The target was endoribonuclease L-PSP from Alphaproteobacteria.

Target sequence: MISAQRRSIEVEGFDHGLQPIPAASRVGGLVISGGIYGLDSETGKLPDDVATQTELMFQQFERIVAAAGASLGDIVRMTFYLKDPAARDHINRQWLGCFPDAASRPARHTLNYDGLPANMLVQCDFTAMVPE

Starting minibinder sequence: GLIAELRKLTPAELQDWYDKTKDSFAGEAYQDFLAEYRKARKKPGFSQAAAIEQFLQDLGKALEQ

Predicted structure:
């Protein structure tokens, strides 16, 4: 019998700078992400505007989901943290693209949060359950 | 001074300091460092400690103006 071990999930072009935090972690079918933000993988920088940060954040989200061996259909919950309240409309547009079926959307929490570091305007995380 | 204090920090603590700084020059300098760090760490022989030390030296020179 082979037991499931906790595995750190990493993707090229995304990281938490000098913090020793993986993009996500997986044990069995359970995947839980770290903080996901709009890092531009080509420049290695966080762009200044909220629309671009939100778009890139969702791109990183999808890359991390795929790297974990999951799909968008496996997402159970997402939480969004906003330093800039203008991000909500940008998030909703991306969210509806990812989860177009109203009968099959993840749980969601959206929070105003001034504590996001540096010039980060929006961040998210997710929990996924990958079926056997 | 500032550079001497930053030199005492672990890499995670240095990131924490940068995350909280409101100094736009220091913030931009650190973003430039992270962009180059992300490229450099892919190469054989990369040293995180050496890269951080180089950043601190460059920042110190820039602040002396």
């Amino acid at each position: 019998m082979i037991s499931a071990q906790r595995r750190s999930i990493e993707v090229e072009g995304f990281d938490h700078g000098l913090q020793p935090i993986p993009a996500a972690s997986r044990v069995g079918g359970l995947v839980i992400s770290g903080g996901i933000y709009g890092l531009d993988s080509e420049t290695g920088k966080l762009p200044d505007d909220v629309a671009t940060q939100t778009e890139l954040m969702f791109q990183q989200f999808e890359r991390i989901v795929a790297a974990a061996g999951a799909s968008l259909g496996d997402i159970v919950r997402m939480t969004f943290y906003l330093k800039d309240p203008a991000a909500r409309d940008h998030i909703n547009r991306q969210w509806l693209g990812c989860f177009p079926d109203a009968a099959s959307r993840p749980a969601r929490h959206t929070l105003n949060y001034d504590g996001l570091p540096a010039n980060m305007l929006v961040q998210c995380d997710f929990t996924a359950m990958v079926p056997e | 001074g500032l550079i001497a204090e930053l030199r005492k920090l672990t890499p995670a603590e240095l990131q924490d300091w940068y995350d909280k700084t409101k100094d736009s020059f220091a913030g931009e300098a650190y973003q430039d460092f992270l962009a180059e760090y992300r490229k450099a760490r892919k190469k054989p022989g990369f040293s995180q400690a050496a890269a951080i030390e180089q950043f601190l030296q460059d920042l110190g020179k820039a602040l002396e103006q």

All structures and outcomes described here were predicted by computation, and none was measured.

The first candidate carried phenylalanine in place of the binder's Tyr30, a helix 3 residue that only grazed target Leu18. With this mutation introduced, the predicted affinity of the binder for the target rose, and the candidate became the current lead. Phe30 packed against target Leu18, as did binder Leu14, while binder Gln31 gained a contact with target Lys45. Removing the polar hydroxyl probably let the ring settle closer to the nonpolar leucine.

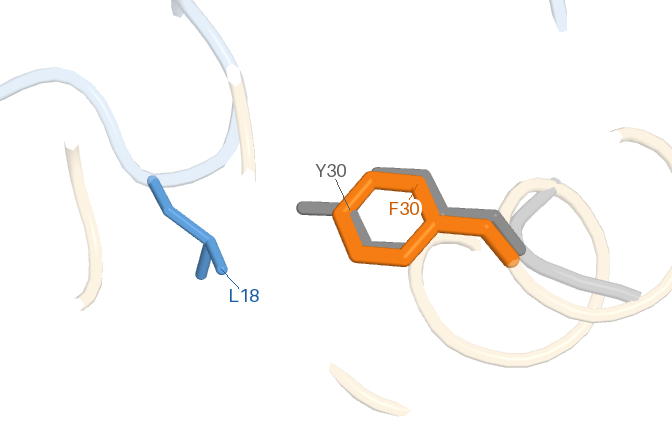
Phenylalanine in place of Tyr30 beside target Leu18, with the old side chain in gray, the new one in orange and the target in blue. The close-ups each come from a single predicted structure, whose polar contacts are dashed; the text goes by what most predictions agree on, which may be fewer bonds.

The next candidate had tyrosine in place of Arg38. From helix 3, the arginine lay against target Asp15, Leu39 and Gly44, formed a salt bridge with that aspartate, and hydrogen bonded to the target's Tyr37 and Gly44 backbone. Versus the current lead, this variant was predicted to be a far weaker binder, and it was dropped. It could not be placed reliably on the target. Tyrosine lacks arginine's positive charge and multiple hydrogen bond donors, so it probably could not serve all these partners at once.

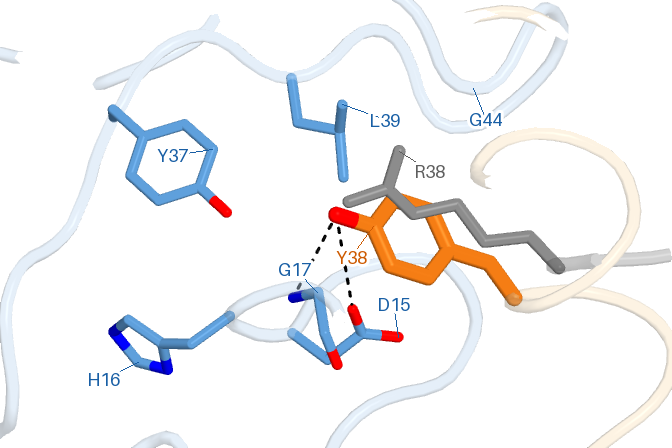
Tyrosine in place of Arg38, with target Asp15, His16, Gly17, Tyr37, Leu39 and Gly44.

Four mutations then came together: asparagine in place of Tyr18, asparagine in place of Arg38, serine in place of Arg41 and leucine in place of Gln48. Binder Tyr18 had rested on target Ala118, both arginines had paired with target Asp15, and Gln48 had brushed target Leu18. As a result of these mutations, computed affinity decreased sharply, and the current lead stayed. No dependable bound arrangement emerged. Losing both positive charges near the aspartate was a plausible cause, although no mutation could be blamed individually.

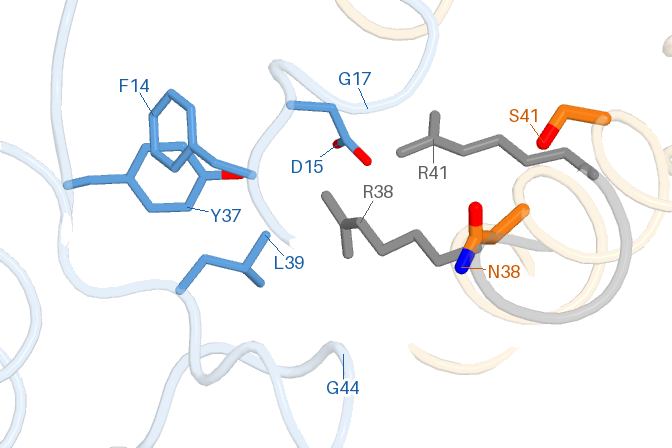
Asparagine in place of Arg38 and serine in place of Arg41, overlaid on the earlier design's pose, with target Phe14, Asp15, Gly17, Tyr37, Leu39 and Gly44.

Another candidate combined alanine in place of Leu14, glutamate in place of Asp16, serine in place of Gln31 and alanine in place of Phe33. In helix 2, Leu14 had touched target Leu18 and Asp16 had hydrogen bonded to target Gln19. In helix 3, Gln31 had met target Lys45 and Phe33 had just reached target Leu18. What this set produced in the model was much weaker binding, so it was discarded. Its position on the target was too uncertain to show new contacts. Trimming two large nonpolar residues to alanine may have undermined the packing between the binder's helices.

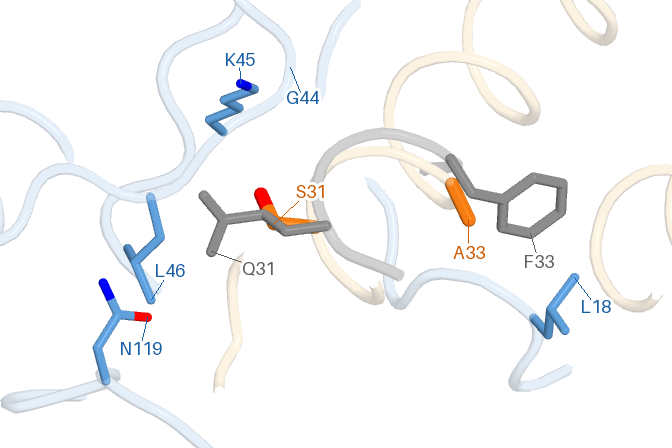
Serine in place of Gln31 and alanine in place of Phe33, with target Leu18, Gly44, Lys45, Leu46 and Asn119.

Tyrosine was then tried in place of Pro11, which sat against target Leu18 from helix 2. Per the model, this probably lowered affinity for the target, and proline was retained. Tyr11 still touched the leucine, but binder Asp19 lost its backbone hydrogen bond to target Ala118, and binder Gln31 parted from target Lys45. The larger ring may have shifted the binder enough to disturb distant contacts.

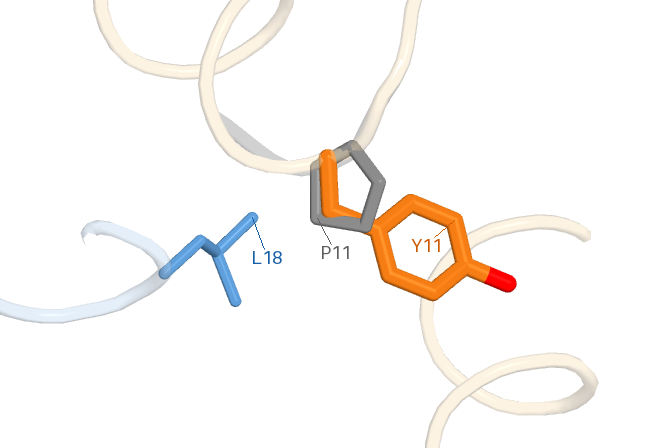
Tyrosine in place of Pro11, next to target Leu18.

At the binder's N terminus, a candidate put aspartate in place of Gly1, which had no lasting contact with the target. With this mutation introduced, predicted affinity held roughly steady, and the current lead was unchanged. Asp1 did not engage the target either, which likely explained the tolerance. The contact between binder Gln31 and target Lys45 disappeared, suggesting that it contributed little.

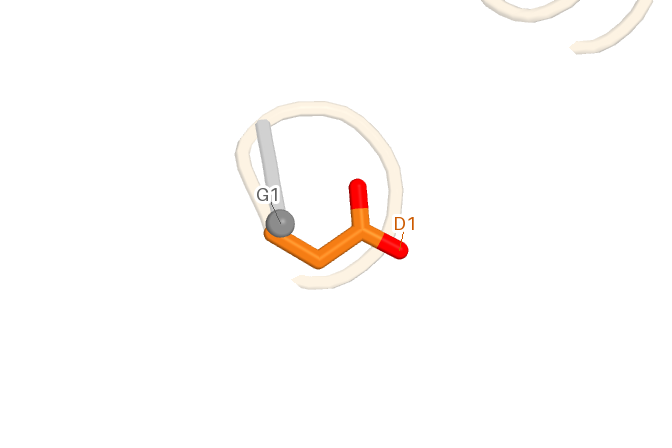
Aspartate in place of Gly1, with no target residue near enough to draw.

The following candidate had tyrosine in place of Ala12, phenylalanine in place of Tyr18, valine in place of Asp19 and glutamine in place of Leu34. The backbone of Ala12 had hydrogen bonded to target Gln19, Tyr18 and Asp19 had met the target's Pro117 and Ala118 loop, and Leu34 had leaned on target Leu18. Versus the current lead, it was expected to bind far more weakly and was set aside. The model found no convincing placement for it. A polar glutamine beside the target leucine, or crowding at position 12, could have been responsible.

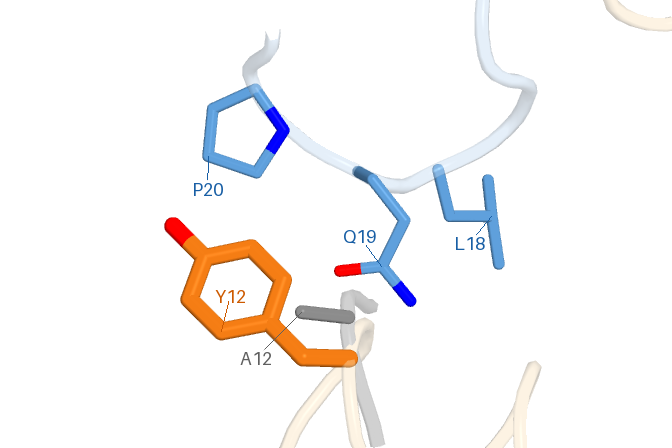
Tyrosine in place of Ala12, with target Leu18, Gln19 and Pro20.

A single mutation came next, tyrosine in place of Leu34, the helix 3 residue nestled against target Leu18. As a result, modelled affinity decreased steeply, and the leucine stayed. The complex was too uncertain to interpret, but a long, rigid ring with a polar tip probably fitted poorly where a compact nonpolar side chain had been.

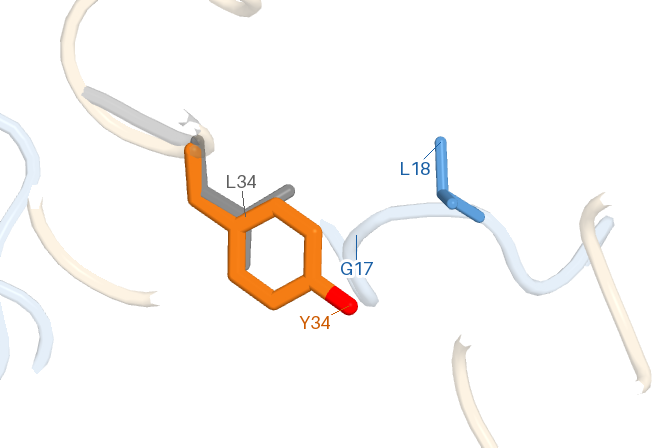
Tyrosine in place of Leu34, beside target Gly17 and Leu18.

The next set comprised phenylalanine in place of Lys20, leucine in place of Gly27, glutamate in place of Gln48 and phenylalanine in place of Leu59. Gln48 had skimmed target Leu18, and the other three had made no consistent contact. What these mutations produced was tighter predicted binding, and all four passed into the current lead. Phe20 in helix 2 now lay on target Pro117, and Leu27 in helix 3 on target Ala118. In helix 4, Glu48 remained marginal and Phe59 stayed off the target, while elsewhere binder Leu14 lost its contact with target Leu18. New nonpolar cover for the proline and alanine was the likeliest source of the gain, though no mutation was tested alone.

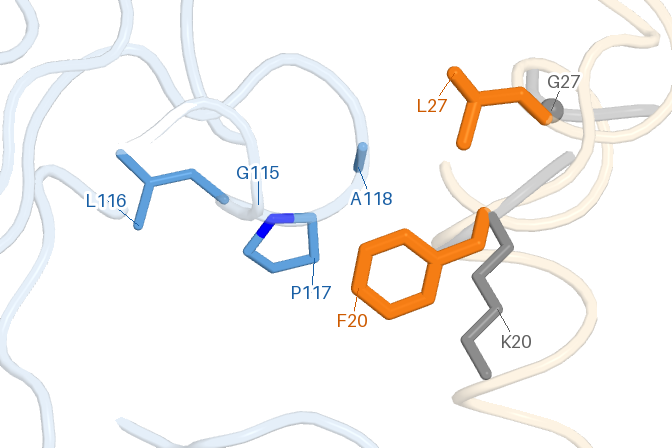
Phenylalanine in place of Lys20 and leucine in place of Gly27, with target Gly115, Leu116, Pro117 and Ala118.

Asparagine was then put in place of Asp16, the helix 2 residue hydrogen bonded to target Gln19. Per the model, this probably boosted affinity, and the candidate became the current lead. Asn16 kept the same partner, so the contacts did not explain the gain. One possibility was that a neutral amide, which can both donate and accept hydrogen bonds, suited the glutamine and cost less to remove from water.

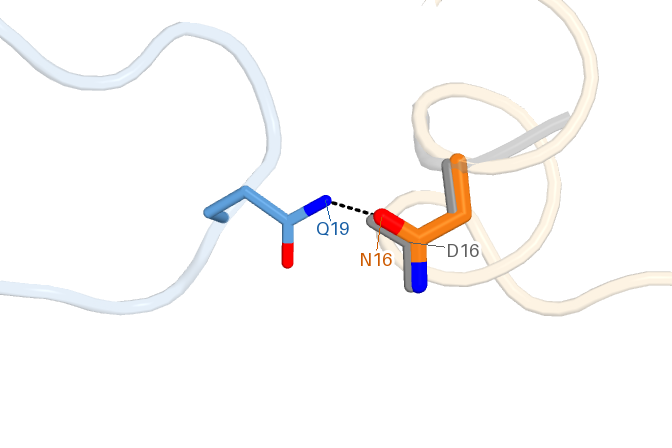
Asparagine in place of Asp16, beside target Gln19.

One position earlier, a candidate had phenylalanine in place of Gln15. The glutamine had hydrogen bonded to the backbone of target His16 and Leu18 and had also pressed against that leucine. With this mutation introduced, computed affinity fell greatly, and it was rejected. No trustworthy complex was predicted. A phenyl ring cannot replace an amide's hydrogen bonds, and it probably left the target's backbone without a partner.

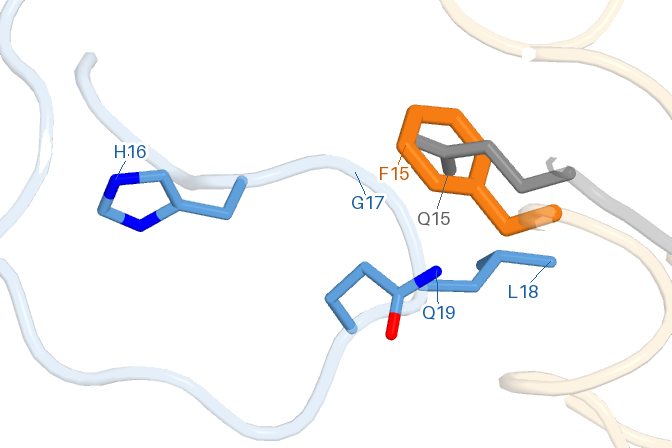
Phenylalanine in place of Gln15, with target His16, Gly17, Leu18 and Gln19.

Farther along helix 2, tyrosine went in place of Asp19, which had touched target Pro117 and shared a backbone-to-backbone hydrogen bond with target Ala118. Versus the current lead, this variant was predicted to be the weaker binder and was not kept. Tyr19 preserved both interactions and added packing against the alanine, while binder Gln15 gained a contact with target Gly17. The contacts thus offered no explanation, and having more of them was no guarantee of a better prediction.

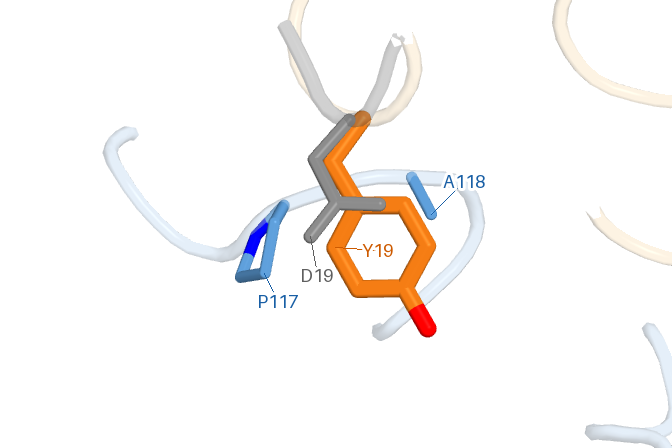
Tyrosine in place of Asp19, with target Pro117 and Ala118.

Another candidate joined isoleucine in place of Pro11, leucine in place of Asp19, glutamate in place of Asp32 and alanine in place of Lys39. Pro11 had contacted target Leu18, and Asp19 target Pro117 and Ala118. Asp32 had formed a salt bridge with target Lys45, and Lys39 had scarcely reached target Thr43. As a result of these mutations, expected affinity decreased by a wide margin, and none was carried forward. The binding mode was unresolved. Positions 11 and 19 had each fared worse with tyrosine, so changes there may have contributed again.

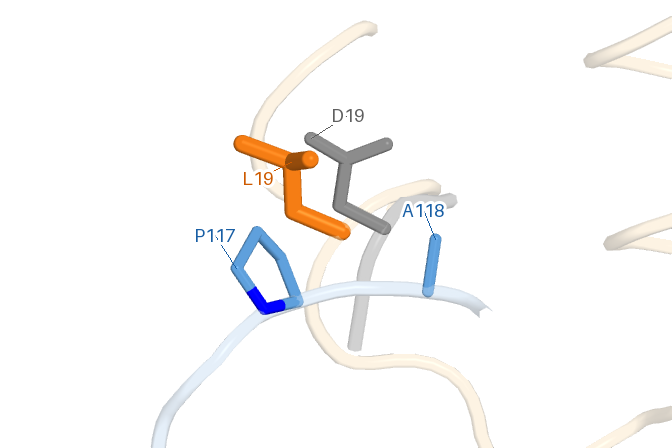
Leucine in place of Asp19, with target Pro117 and Ala118.

Then came methionine in place of Asn16, phenylalanine in place of Leu27, leucine in place of Phe30 and methionine in place of Arg38. The first three had engaged target Gln19, Ala118 and Leu18, respectively, and Arg38 had held its polar network around target Asp15. What the combination produced was far weaker modelled binding, leaving the current lead in place. It had no well-defined position on the target. Methionine retains much of arginine's reach but none of its charge, a likely handicap, although the other mutations could also have mattered.

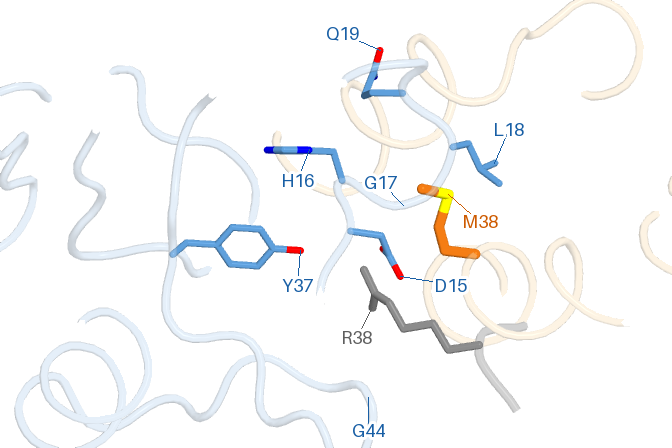
Methionine in place of Arg38, overlaid on the earlier design's pose, with target Asp15, His16, Gly17, Leu18, Gln19, Tyr37 and Gly44.

The next candidate carried tryptophan in place of Leu34, which in the current lead touched target Gly17 and Leu18. Per the model, this probably lowered affinity a great deal, and it was dropped. Trp34 reached the leucine but no longer the glycine. Binder Phe30 lost its packing with target Leu18, and binder Ala12 with target Gln19, while binder Gln15, Tyr18 and Glu48 picked up contacts. As with tyrosine here, the ring was probably too bulky, and it appeared to displace its neighbours.

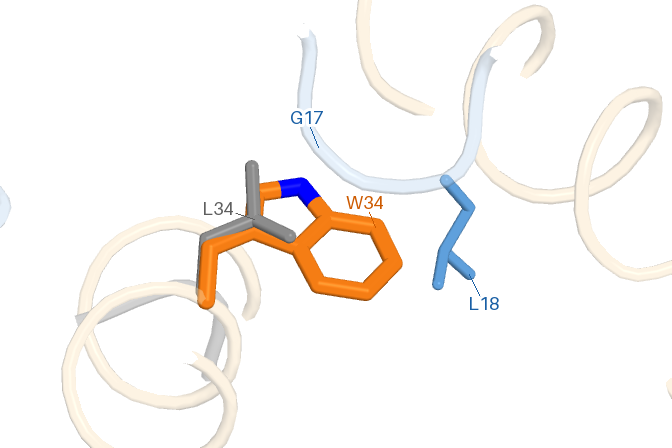
Tryptophan in place of Leu34, beside target Gly17 and Leu18.

Serine was tried in place of Phe33, a helix 3 residue with only a glancing contact to target Leu18. With this mutation introduced, predicted affinity fell sharply, so phenylalanine remained. Ser33 made no stable target contact. Binder Ala12 lost its hold on target Gln19, and binder Gln15 lost its hydrogen bond to target His16, although Gln15 now touched target Gln19 and binder Gln31 bonded to the backbone of target Leu46. Phe33 probably braced the binder from within, which would also fit the poor result of the set containing alanine here.

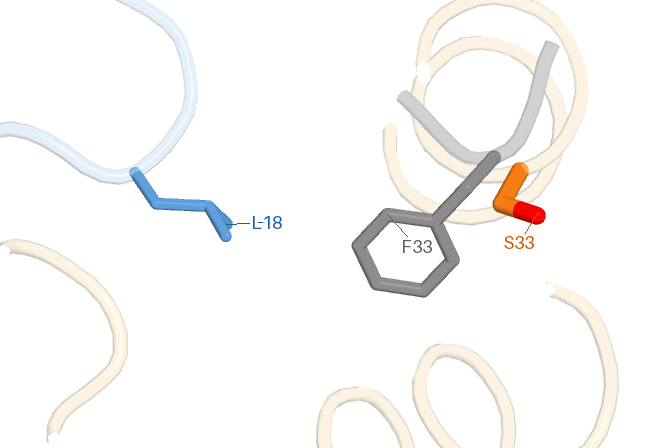
Serine in place of Phe33, with target Leu18.

Another helix 3 candidate had lysine in place of Arg41, which formed a salt bridge with target Asp15. After this mutation, computed affinity held at about the same level, and the current lead kept its arginine. Lys41 made the same salt bridge, suggesting that positive charge mattered more here than the exact shape of the side chain.

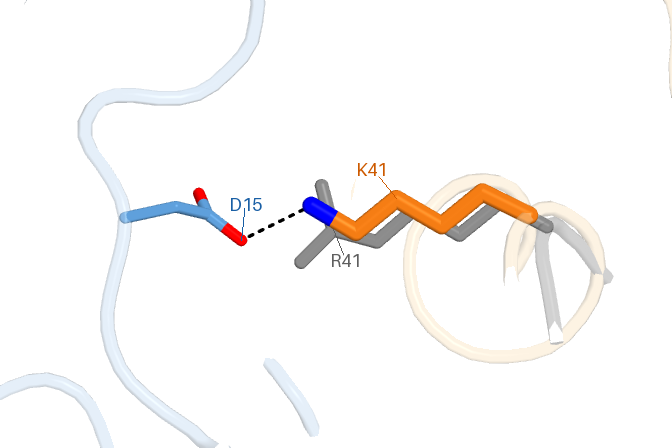
Lysine in place of Arg41, beside target Asp15.

A further candidate combined glutamate in place of Gln15, tyrosine in place of Phe30, isoleucine in place of Lys39 and alanine in place of Lys42. Gln15 had bonded to the backbone of target His16 and Leu18, and Phe30 had rested on that leucine. Lys39 had grazed target Thr43, and Lys42 had paired with target Glu12. What these mutations produced was much weaker predicted binding, and they were discarded. Glu15 bonded to target Leu18 and Gln19 but no longer His16, Tyr30 still met the leucine, Ile39 remained peripheral, and Ala42 could not form the salt bridge. Binder Asp19 and Phe20 also left target Pro117, and the backbone bond to target Ala118 was lost. The altered polar contacts may together have tilted the binder away from that loop.

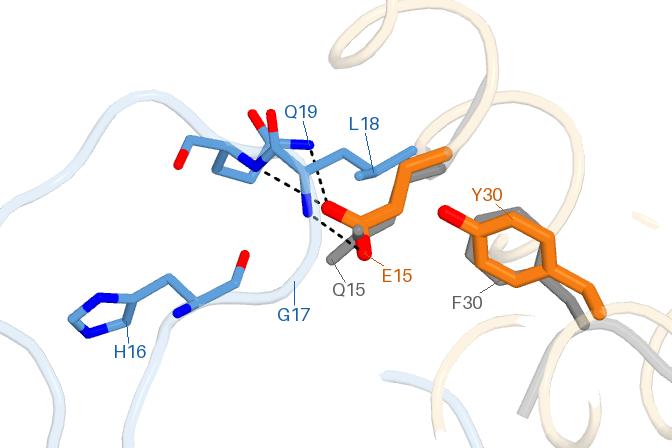
Glutamate in place of Gln15 and tyrosine in place of Phe30, with target His16, Gly17, Leu18 and Gln19.

The best design overall was the lead carrying Asn16, Phe20, Leu27, Phe30, Glu48 and Phe59. It was predicted to bind far better than the starting design, and its interface was modelled with confidence.

Final sequence: GLIAELRKLTPAELQNWYDFTKDSFALEAFQDFLAEYRKARKKPGFSEAAAIEQFLQDFGKALEQ

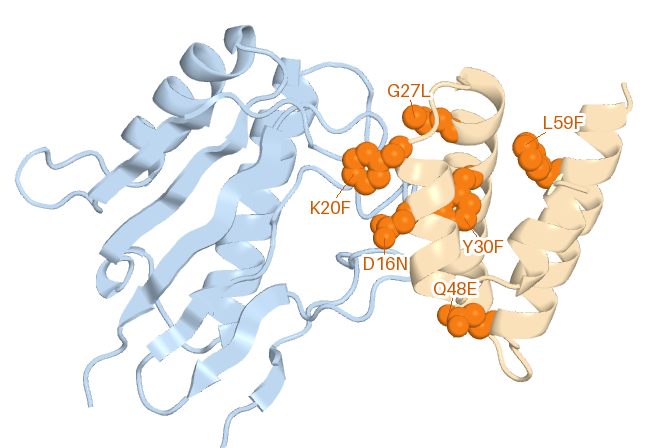
The whole final complex, with the target in pale blue, the binder in pale orange and the side chains that differ from the start as orange spheres.

Taken together, the predictions favored a binder that surrounded target Leu18 with closely fitted, largely nonpolar side chains, supplied by binder Pro11, Phe30, Leu34, Tyr37 and Ile52, with Phe33 as a probable support. Along the same target loop they favored neutral amides, with binder Gln15 bonding to the backbone and binder Asn16 to target Gln19. At target Pro117 and Ala118, they favored keeping binder Asp19 and adding nonpolar residues at positions 20 and 27, although those two were introduced only as part of a group.

The favored designs also matched the target's charges, with binder Arg38 and either arginine or lysine at position 41 facing target Asp15, binder Lys42 facing target Glu12, and binder Asp32 facing target Lys45. Every candidate that gave up Arg38 was predicted to bind far more weakly. The predictions also argued against aromatic rings at binder positions 11, 15, 19 and 34, and against shrinking Phe33, however little of the target it touched.